Mutations of a nanobody against the co-chaperone EscE/YscE/SsaE

The site poses a problem of mixed chemistry: its helices display aromatic and aliphatic side chains among acidic and basic ones, so a binder must cover nonpolar surface while accommodating nearby charges. The target is an EscE/YscE/SsaE family type III secretion system needle protein co-chaperone from Gammaproteobacteria, and the binder is a 121-residue nanobody (VHH).

Target sequence: MTDKSKNDENIHLSTIEEQLIEDKDGSYRDQLLSQLFSEASRLKGLKDQGAAPEDFSKIDSLLTAVVAAMEVVDKSWKQHHGQSKA

Starting nanobody: QVQLVESGGGLVQAGGSLRLSCAASGFTISNFYTGWYRQAPGKQRELVAAILRSGRALYADFVKGRFTISRGNAKNTVYLQMNSLSVEDTAVYYCATLGIDDDDGSAIDYWGQGTQVTVSS

This is the structural model for those sequences.
Amino acid sequence: MTDKSKNDENIHLSTIEEQLIEDKDGSYRDQLLSQLFSEASRLKGLKDQGAAPEDFSKIDSLLTAVVAAMEVVDKSWKQHHGQSKA
Amino acid sequence: QVQLVESGGGLVQAGGSLRLSCAASGFTISNFYTGWYRQAPGKQRELVAAILRSGRALYADFVKGRFTISRGNAKNTVYLQMNSLSVEDTAVYYCATLGIDDDDGSAIDYWGQGTQVTVSS
């Protein structure tokens, strides 16, 4: 069951990919990246505020997923639009 | 050995400007995503601006052209130029770099200690 499907990723990525394809000026990309940057800050805050030690591994895994998602968003946008605006 | 040092904060009158610096040592800052965040008393830390590895900048909606993030690769430093400051910009400002460790796939998240910005009316 868990090995056959990635729970929320499948549905979430399909929606994001559709919006990234339509995102000619990069506004949606920037919104997603902004949210991911903010999520990284919240996770760091949880560790610094004294989350229980048994939760550190879970928080670190989530932080890794957040940074990986930022790379996917940036790369996916670039692939569909061909050229970075920079 | 790895270090991020923020500087450039201080007291400024409303309408004024400040330039924050985030100097990196022990790593090359352009290999990472870098964000500026701020936290005012009683509020959650929020993203102000970020610069991608490519050099492309992004900004929170409230910035509305008043702030500019940039990177000086020769000085291994990311900057935040803040113009038209108001009392609502008063906060501790933090910089952070984010990336993935190539060896084990875990997150790298380096954070500075923060610099205080106080805007007086």
């Amino acid at each position: 069951m868990t090995d056959k499907s990635k729970n929320d990723e499948n549905i979430h990525l399909s929606t994001i990919e559709e919006q990234l394809i339509e995102d000619k000026d990069g506004s949606y990309r920037d919104q997603l990246l902004s949210q991911l940057f903010s999520e990284a800050s919240r996770l760091k805050g949880l560790k610094d505020q004294g989350a229980a030690p048994e939760d550190f591994s879970k928080i670190d895994s989530l932080l890794t997923a957040v940074v990986a998602a930022m790379e996917v968003v940036d790369k996916s946008w670039k692939q569909h639009h061909g050229q970075s605006k920079a | 050995q790895v270090q991020l040092v923020e500087s450039g904060g201080g007291l400024v009158q409303a309408g004024g400007s400040l330039r924050l610096s985030c100097a990196a040592s022990g790593f090359t800052i352009s290999n990472f995503y870098t964000g500026w965040y701020r936290q005012a008393p009683g509020k959650q830390r929020e993203l102000v601006a970020a610069i991608l590895r490519s050099g492309r900048a992004l900004y929170a909606d409230f910035v509305k052209g008043r702030f500019t993030i940039s990177r000086g690769n020769a000085k291994n430093t990311v900057y935040l130029q803040m113009n038209s400051l108001s009392v609502e910009d008063t906060a501790v400002y933090y910089c952070a770099t984010l990336g993935i460790d190539d060896d084990d796939g875990s997150a790298i998240d380096y954070w500075g200690q923060g610099t205080q910005v106080t805007v007086s009316s």

All structures and binding outcomes here are computed predictions about the interface, and none has been checked by experiment. Numbering is sequential along each chain and follows no antibody scheme. Every mutation is in the binder, and each variant is compared with the working design, initially the starting nanobody.

1. Glycine 35 to leucine in CDR1 is paired with leucine 58 to valine in CDR2. The glycine grazes target Phe37, and the original leucine rests on target Asp30, Leu33 and Ser34. Predicted binding is essentially unchanged, and neither mutation is kept. Binder Leu35 packs against target Phe37 while binder Tyr37 and Leu98 leave it, and the valine misses target Leu33. Gains and losses may cancel.

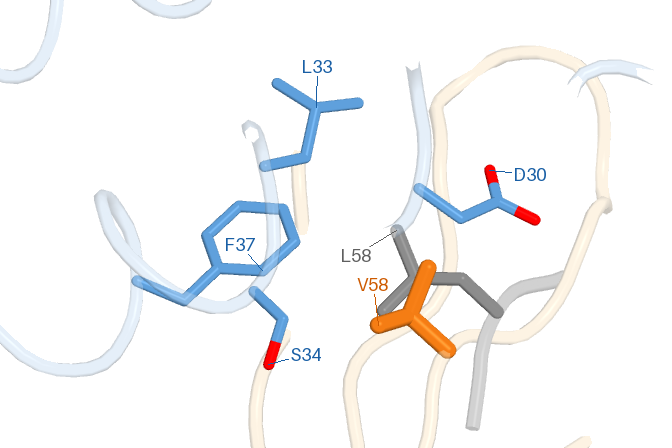
Leucine 58 to valine, with the old side chain gray, the new one orange, and target Asp30, Leu33, Ser34 and Phe37 blue. In every panel, a dashed line is a polar contact in that particular model; the text follows the consensus of the predictions, so the two can differ.

2. Alanine 107 to tyrosine alters a CDR3 residue that touches target Leu63 and Thr64 and makes a backbone hydrogen bond to the latter. The predicted effect is negative, so alanine stays. The tyrosine meets target Asp60 instead, suggesting that the ring cannot fit where alanine sits.

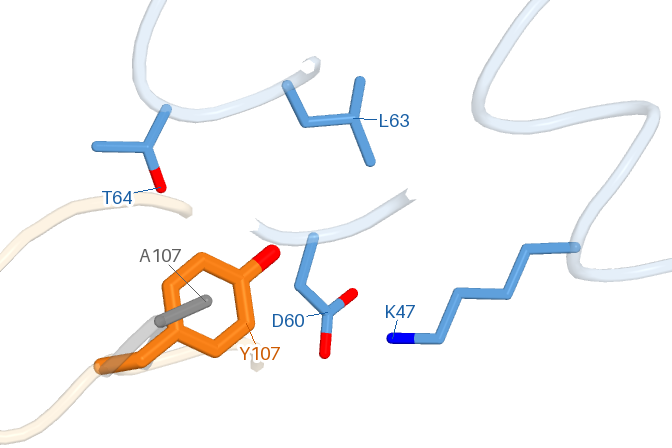
Alanine 107 to tyrosine near target Asp60, Leu63 and Thr64, with the old binder overlaid on the new pose.

3. Glycine 99 to arginine adds a long, charged side chain to CDR3, where the glycine only brushes target Val67. It is predicted to boost binding and joins the working design. The arginine has no stable target contact, but the pose shifts: binder Tyr33 reaches target Val67 and leaves Phe37 and Glu71, while binder Gln44 hydrogen-bonds to target Gln49. The benefit may be indirect, through loop shape.

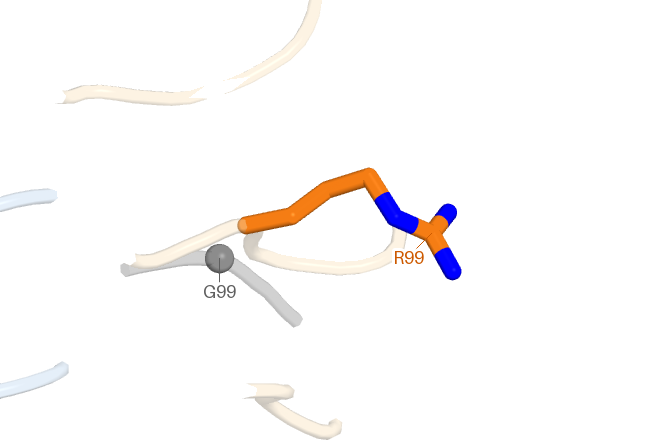
Glycine 99 to arginine, with the old binder overlaid on the new pose and no target residue close enough to draw.

4. Tyrosine 33 to leucine in CDR1 accompanies serine 54 to arginine in CDR2. The tyrosine lies against target Val67 and Met70, and the serine hydrogen-bonds to target Asp74. The pair is predicted to diminish binding and is dropped. Leucine retains only Val67, while arginine trades the Asp74 bond for a backbone bond to target Lys78 and approaches target Lys75. Lost contacts or charge repulsion could be responsible.

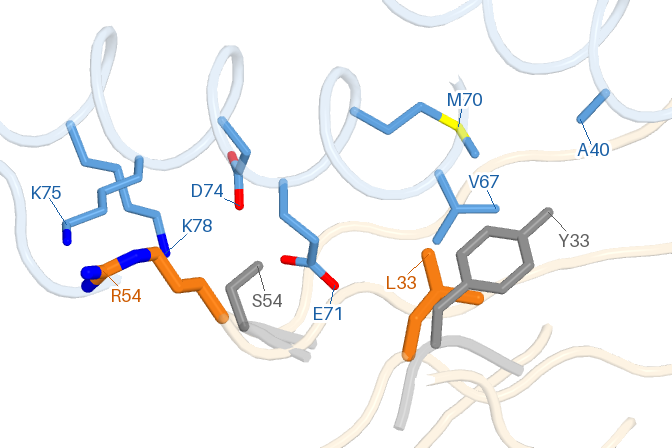
Tyrosine 33 to leucine and serine 54 to arginine, with target Val67, Met70, Asp74, Lys75 and Lys78.

5. Leucine 98 to phenylalanine enlarges a CDR3 side chain now resting on target Val67. The predicted effect is strongly negative, and the working design stands. The ring also touches only Val67, while binder Leu52 and Arg53 lose contacts with target Glu71. In this setting, the extra bulk may disturb the seating of CDR2.

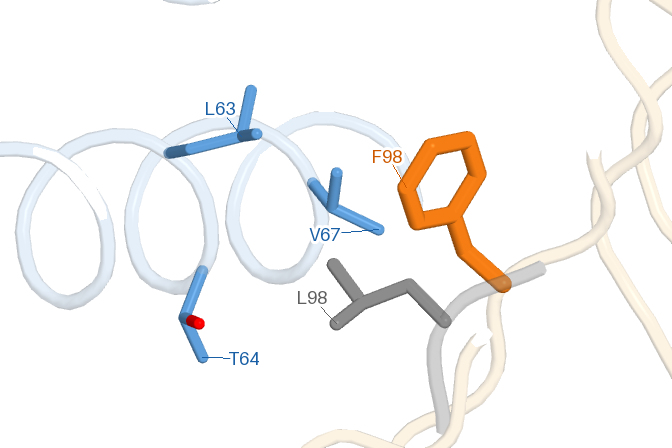
Leucine 98 to phenylalanine beside target Leu63, Thr64 and Val67.

6. Tyrosine 33 to histidine shrinks the ring that contacts target Val67 and Met70. This is predicted to diminish binding sharply and is not adopted. In a shifted pose, histidine touches target Phe37, Met70 and Glu71 and hydrogen-bonds to the last. Binder Gln44 and Leu47 lose hydrogen bonds to target Gln49 and Ser41, which may outweigh those gains.

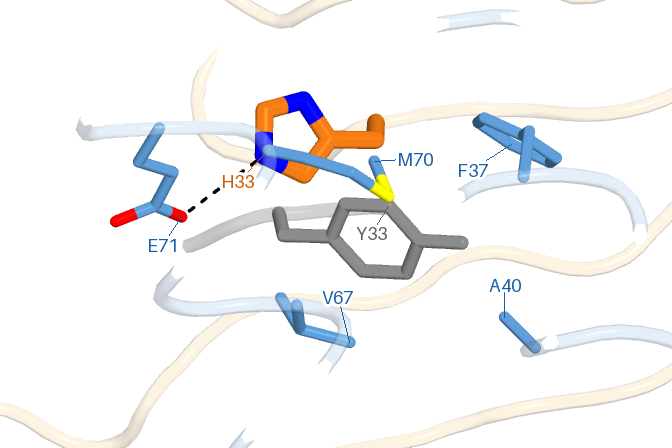
Tyrosine 33 to histidine among target Phe37, Val67, Met70 and Glu71.

7. Tyrosine 59 to tryptophan changes a CDR2 residue in marginal contact with target Phe37. The predicted effect is neutral, and tyrosine remains. Tryptophan is just as peripheral, so its larger ring apparently adds little.

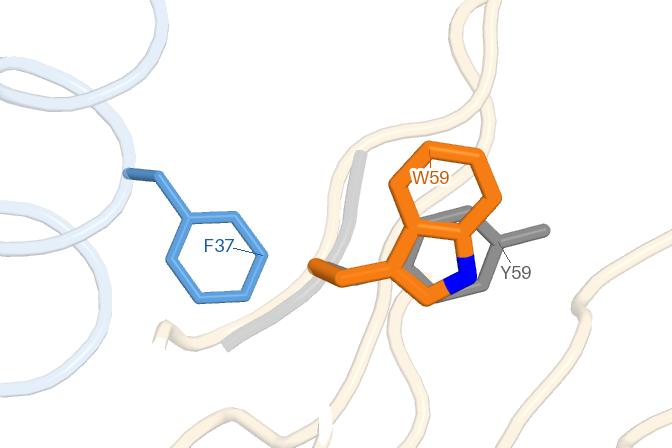
Tyrosine 59 to tryptophan near target Phe37.

8. Tyrosine 33 to histidine and leucine 98 to phenylalanine are made together. Both old residues touch target Val67, and the tyrosine also meets target Met70. The predicted effect is strongly positive, and both enter the working design. The pose shifts, placing histidine on target Phe37 and Met70, and phenylalanine on target Phe37, Ala40 and Val67. Binder Tyr37 regains its packing on target Phe37 and its hydrogen bond to that residue's backbone. Each mutation alone is strongly unfavorable, so the gain needs both; perhaps the smaller ring makes room for the larger residue.

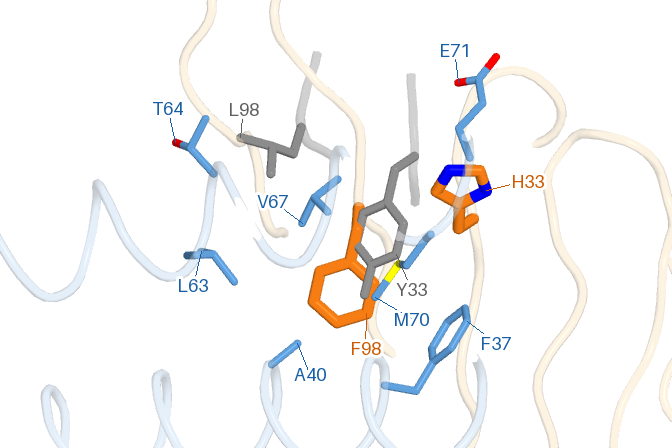
Tyrosine 33 to histidine and leucine 98 to phenylalanine, with target Phe37, Ala40, Val67 and Met70.

9. Arginine 99 to isoleucine replaces a residue that now skims target Val67. The variant is predicted to diminish binding greatly, so arginine is retained. Isoleucine scarcely reaches target Glu71; elsewhere, binder His33 leaves target Met70, and binder Arg45 loses its hydrogen bonds to target Ser41. The position's own contacts do not explain the result, again suggesting an indirect role.

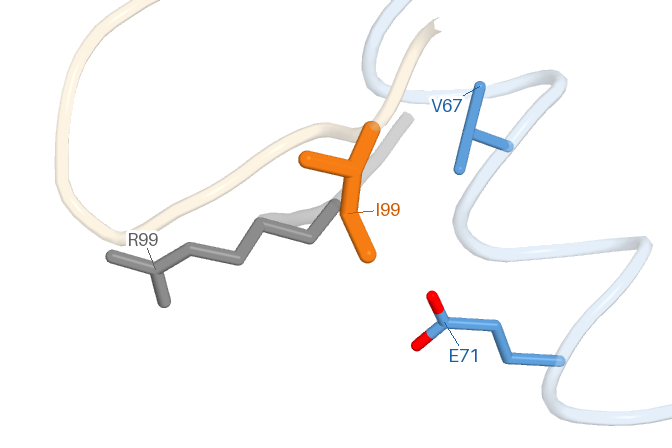
Arginine 99 to isoleucine near target Val67 and Glu71.

10. Glycine 35 to tryptophan introduces a large ring where the glycine lightly touches target Phe37. A strongly negative effect is predicted, and glycine stays. Tryptophan reaches target Ala40 and Met70, but binder His33 loses target Phe37 and Met70. The ring probably crowds an already occupied space.

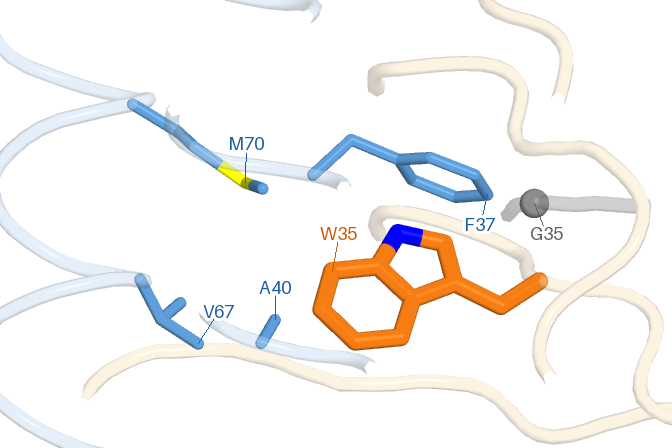
Glycine 35 to tryptophan among target Phe37, Ala40, Val67 and Met70.

11. Glycine 105 to histidine alters a CDR3 position that grazes target Thr64. Predicted binding holds level, and the mutation is not kept. Histidine makes the same faint contact, consistent with a position at the interface's edge.

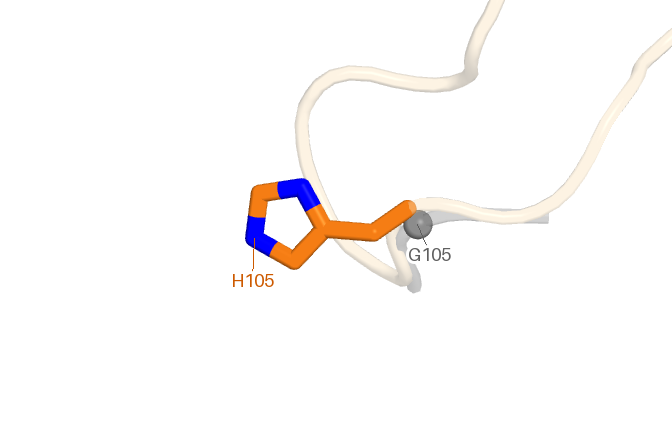
Glycine 105 to histidine, with no target residue near enough to draw.

12. Histidine 33 to valine removes the ring lying against target Phe37 and Met70. The predicted effect is strongly negative, leaving histidine in place. Valine keeps only Phe37, and the bonds between binder Arg45 and target Ser41 disappear. The short, branched side chain seems unable to span both partners.

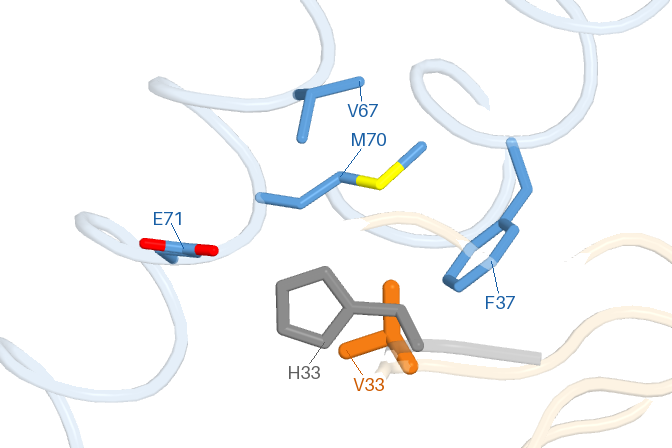
Histidine 33 to valine beside target Phe37, Val67, Met70 and Glu71.

13. Alanine 50 to isoleucine enlarges a CDR2 residue seated on target Phe37. It is predicted to diminish binding substantially and is discarded. Isoleucine adds target Met70, but the pose shifts, binder His33 loses both these partners, and binder Tyr37 loses its hydrogen bond. The added bulk likely displaces its neighbors.

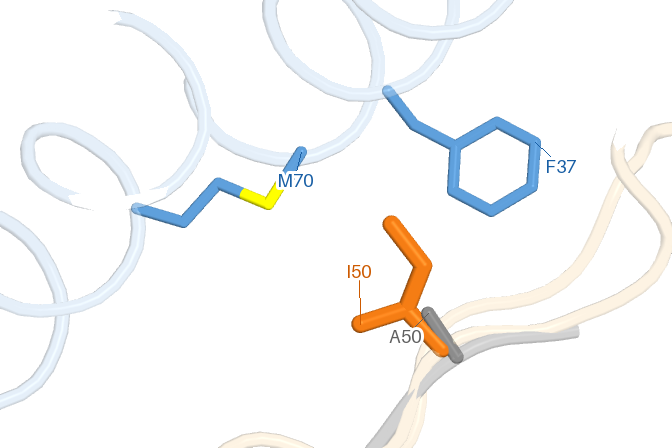
Alanine 50 to isoleucine at target Phe37 and Met70, with the old binder overlaid on the new pose.

14. Aspartate 109 to glutamate lengthens an acidic CDR3 residue touching target Leu63. No appreciable change in binding is predicted, and aspartate remains. Glutamate keeps that contact and forms a salt bridge with target Lys47, whose benefit may be offset by the cost of desolvating and ordering the charges.

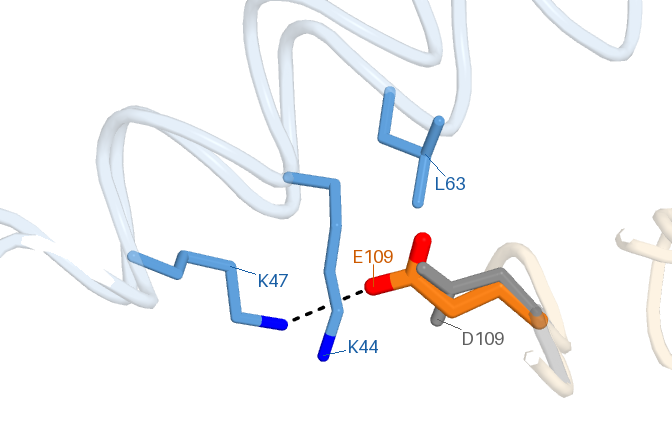
Aspartate 109 to glutamate near target Lys44, Lys47 and Leu63.

15. Threonine 34 to tryptophan in CDR1 comes with arginine 56 to tyrosine in CDR2. The threonine brushes target Phe37; the arginine forms a salt bridge with target Asp74 and lies against target Trp77 and the like-charged Arg29. Their predicted effect is strongly negative, and both are dropped. Tryptophan finds no stable target contact, while tyrosine keeps Arg29 and hydrogen-bonds to target Asp30. Either the lost contacts or a distortion of CDR1 might account for this.

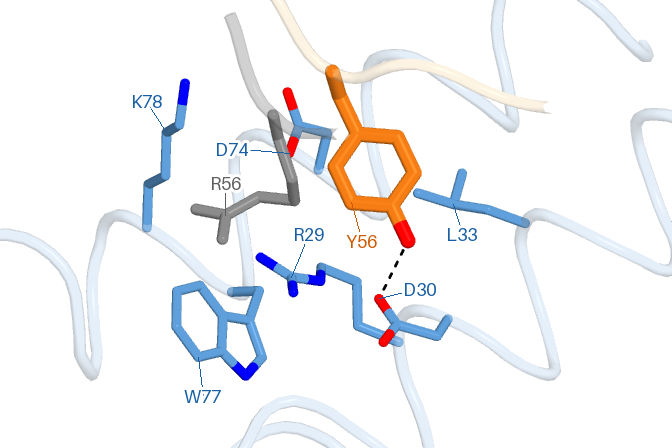
Arginine 56 to tyrosine among target Arg29, Asp30, Asp74 and Trp77.

16. Arginine 56 to histidine is combined with isoleucine 100 to tyrosine in CDR3. The arginine contacts target Arg29, Asp74 and Trp77, and the isoleucine covers target Thr64, Val67 and Ala68. The predicted effect is neutral, so the working design stands. Histidine hydrogen-bonds to target Arg29 and Asp30, and tyrosine keeps Thr64 and Ala68. The Asp74 salt bridge thus appears replaceable, at least in this pairing.

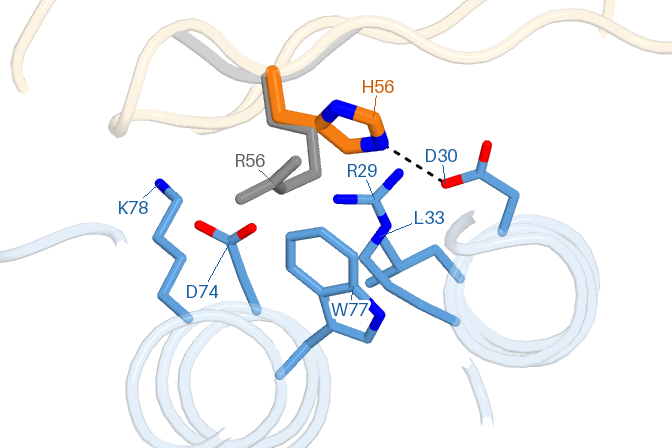
Arginine 56 to histidine among target Arg29, Asp30, Asp74 and Trp77.

17. Alanine 107 to lysine changes a residue now nestled against target Leu63, Thr64 and Val67, with its backbone bonded to Thr64. The mutation is predicted to diminish binding and is set aside. Lysine gains a salt bridge with target Asp60 but loses Val67 and the backbone bond, and it nears the like-charged target Lys47. Those costs plausibly exceed the gain.

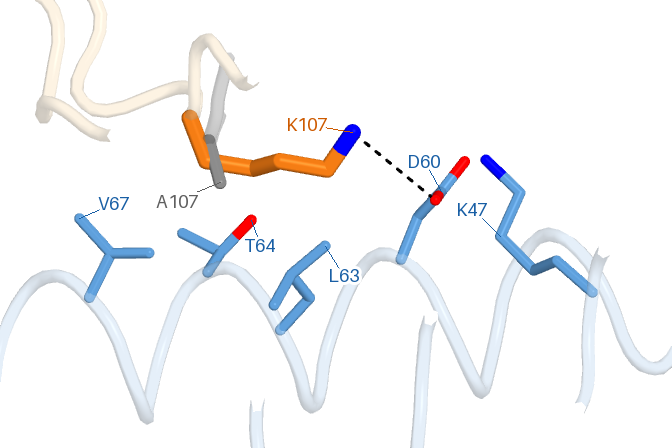
Alanine 107 to lysine with target Lys47, Asp60, Leu63, Thr64 and Val67.

18. Leucine 52 to asparagine in CDR2 accompanies alanine 107 to methionine. The leucine touches target Leu33, Phe37 and Asp74, and the alanine target Leu63, Thr64 and Val67. Together they are predicted to diminish binding sharply, and neither is kept. Asparagine exchanges its predecessor's packing for a hydrogen bond to Asp74, while methionine preserves the packing but loses the backbone bond to Thr64. Either loss could matter.

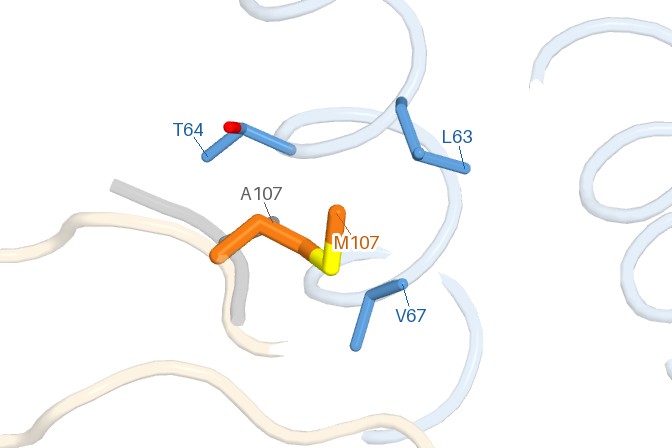
Alanine 107 to methionine beside target Leu63, Thr64 and Val67.

19. Glycine 35 to phenylalanine is paired with arginine 56 to leucine. The glycine skims target Phe37, and the arginine meets target Arg29, Asp74 and Trp77. The predicted effect is strongly negative, and the variant is discarded. The binder takes a different pose, with phenylalanine grazing target Val67 and leucine on target Leu33, Met70 and Asp74. Crowding by the ring would echo variant 10, though the two mutations cannot be separated.

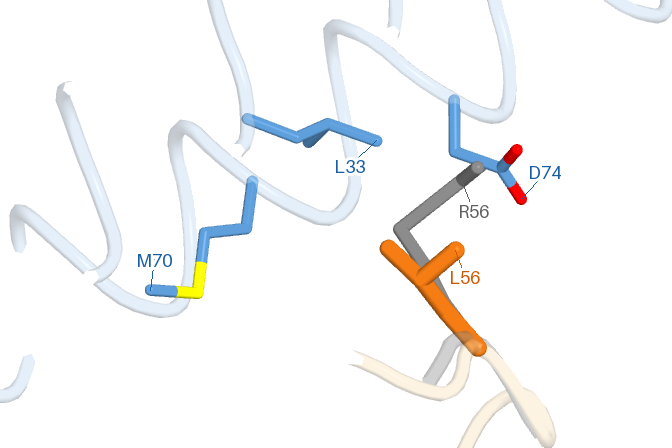
Arginine 56 to leucine near target Leu33, Met70 and Asp74, with the old binder overlaid on the new pose.

The best design overall is variant 8, which carries tyrosine 33 to histidine, leucine 98 to phenylalanine and glycine 99 to arginine. Its interface is modelled with confidence, and its predicted binding is far better than that of the starting nanobody.

Final sequence: QVQLVESGGGLVQAGGSLRLSCAASGFTISNFHTGWYRQAPGKQRELVAAILRSGRALYADFVKGRFTISRGNAKNTVYLQMNSLSVEDTAVYYCATFRIDDDDGSAIDYWGQGTQVTVSS

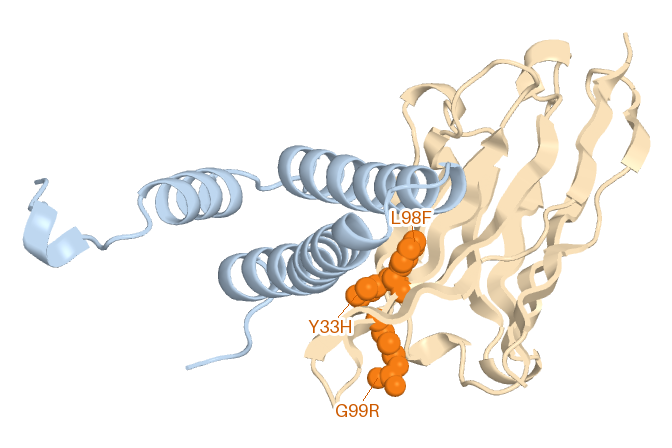
The whole final complex, with the target pale blue, the binder pale orange and the side chains that differ from the start as orange spheres.

The predictions favor a closely fitted cluster around target Phe37 and the nearby Ala40, Val67 and Met70. The binder supplies the compact ring of His33 and the larger Phe98 as a pair, supported by aromatic Tyr37, small Ala50 and aliphatic Leu47 and Leu52. Binder Ile100 and Ala107 extend the packing along target Leu63 to Ala68, and alanine is the only residue tried at 107 that keeps the backbone bond to target Thr64. Arginine is preferred to glycine or isoleucine at binder position 99, despite making little contact.

Around this cluster, the favored model uses polar side chains: binder Arg45 with target Ser41, binder Arg53 with target Glu71, and binder Ser54 and Arg56 with target Asp74. None is tested alone, and position 56 shows some latitude. On the binder, the predictions argue against aromatic bulk at 35, larger residues at 50 or 107, valine at 33, and introducing His33 or Phe98 without the other. An added salt bridge at 107 or 109 brings no predicted gain, so preserving the fit around target Phe37 appears more valuable than adding contacts at the rim.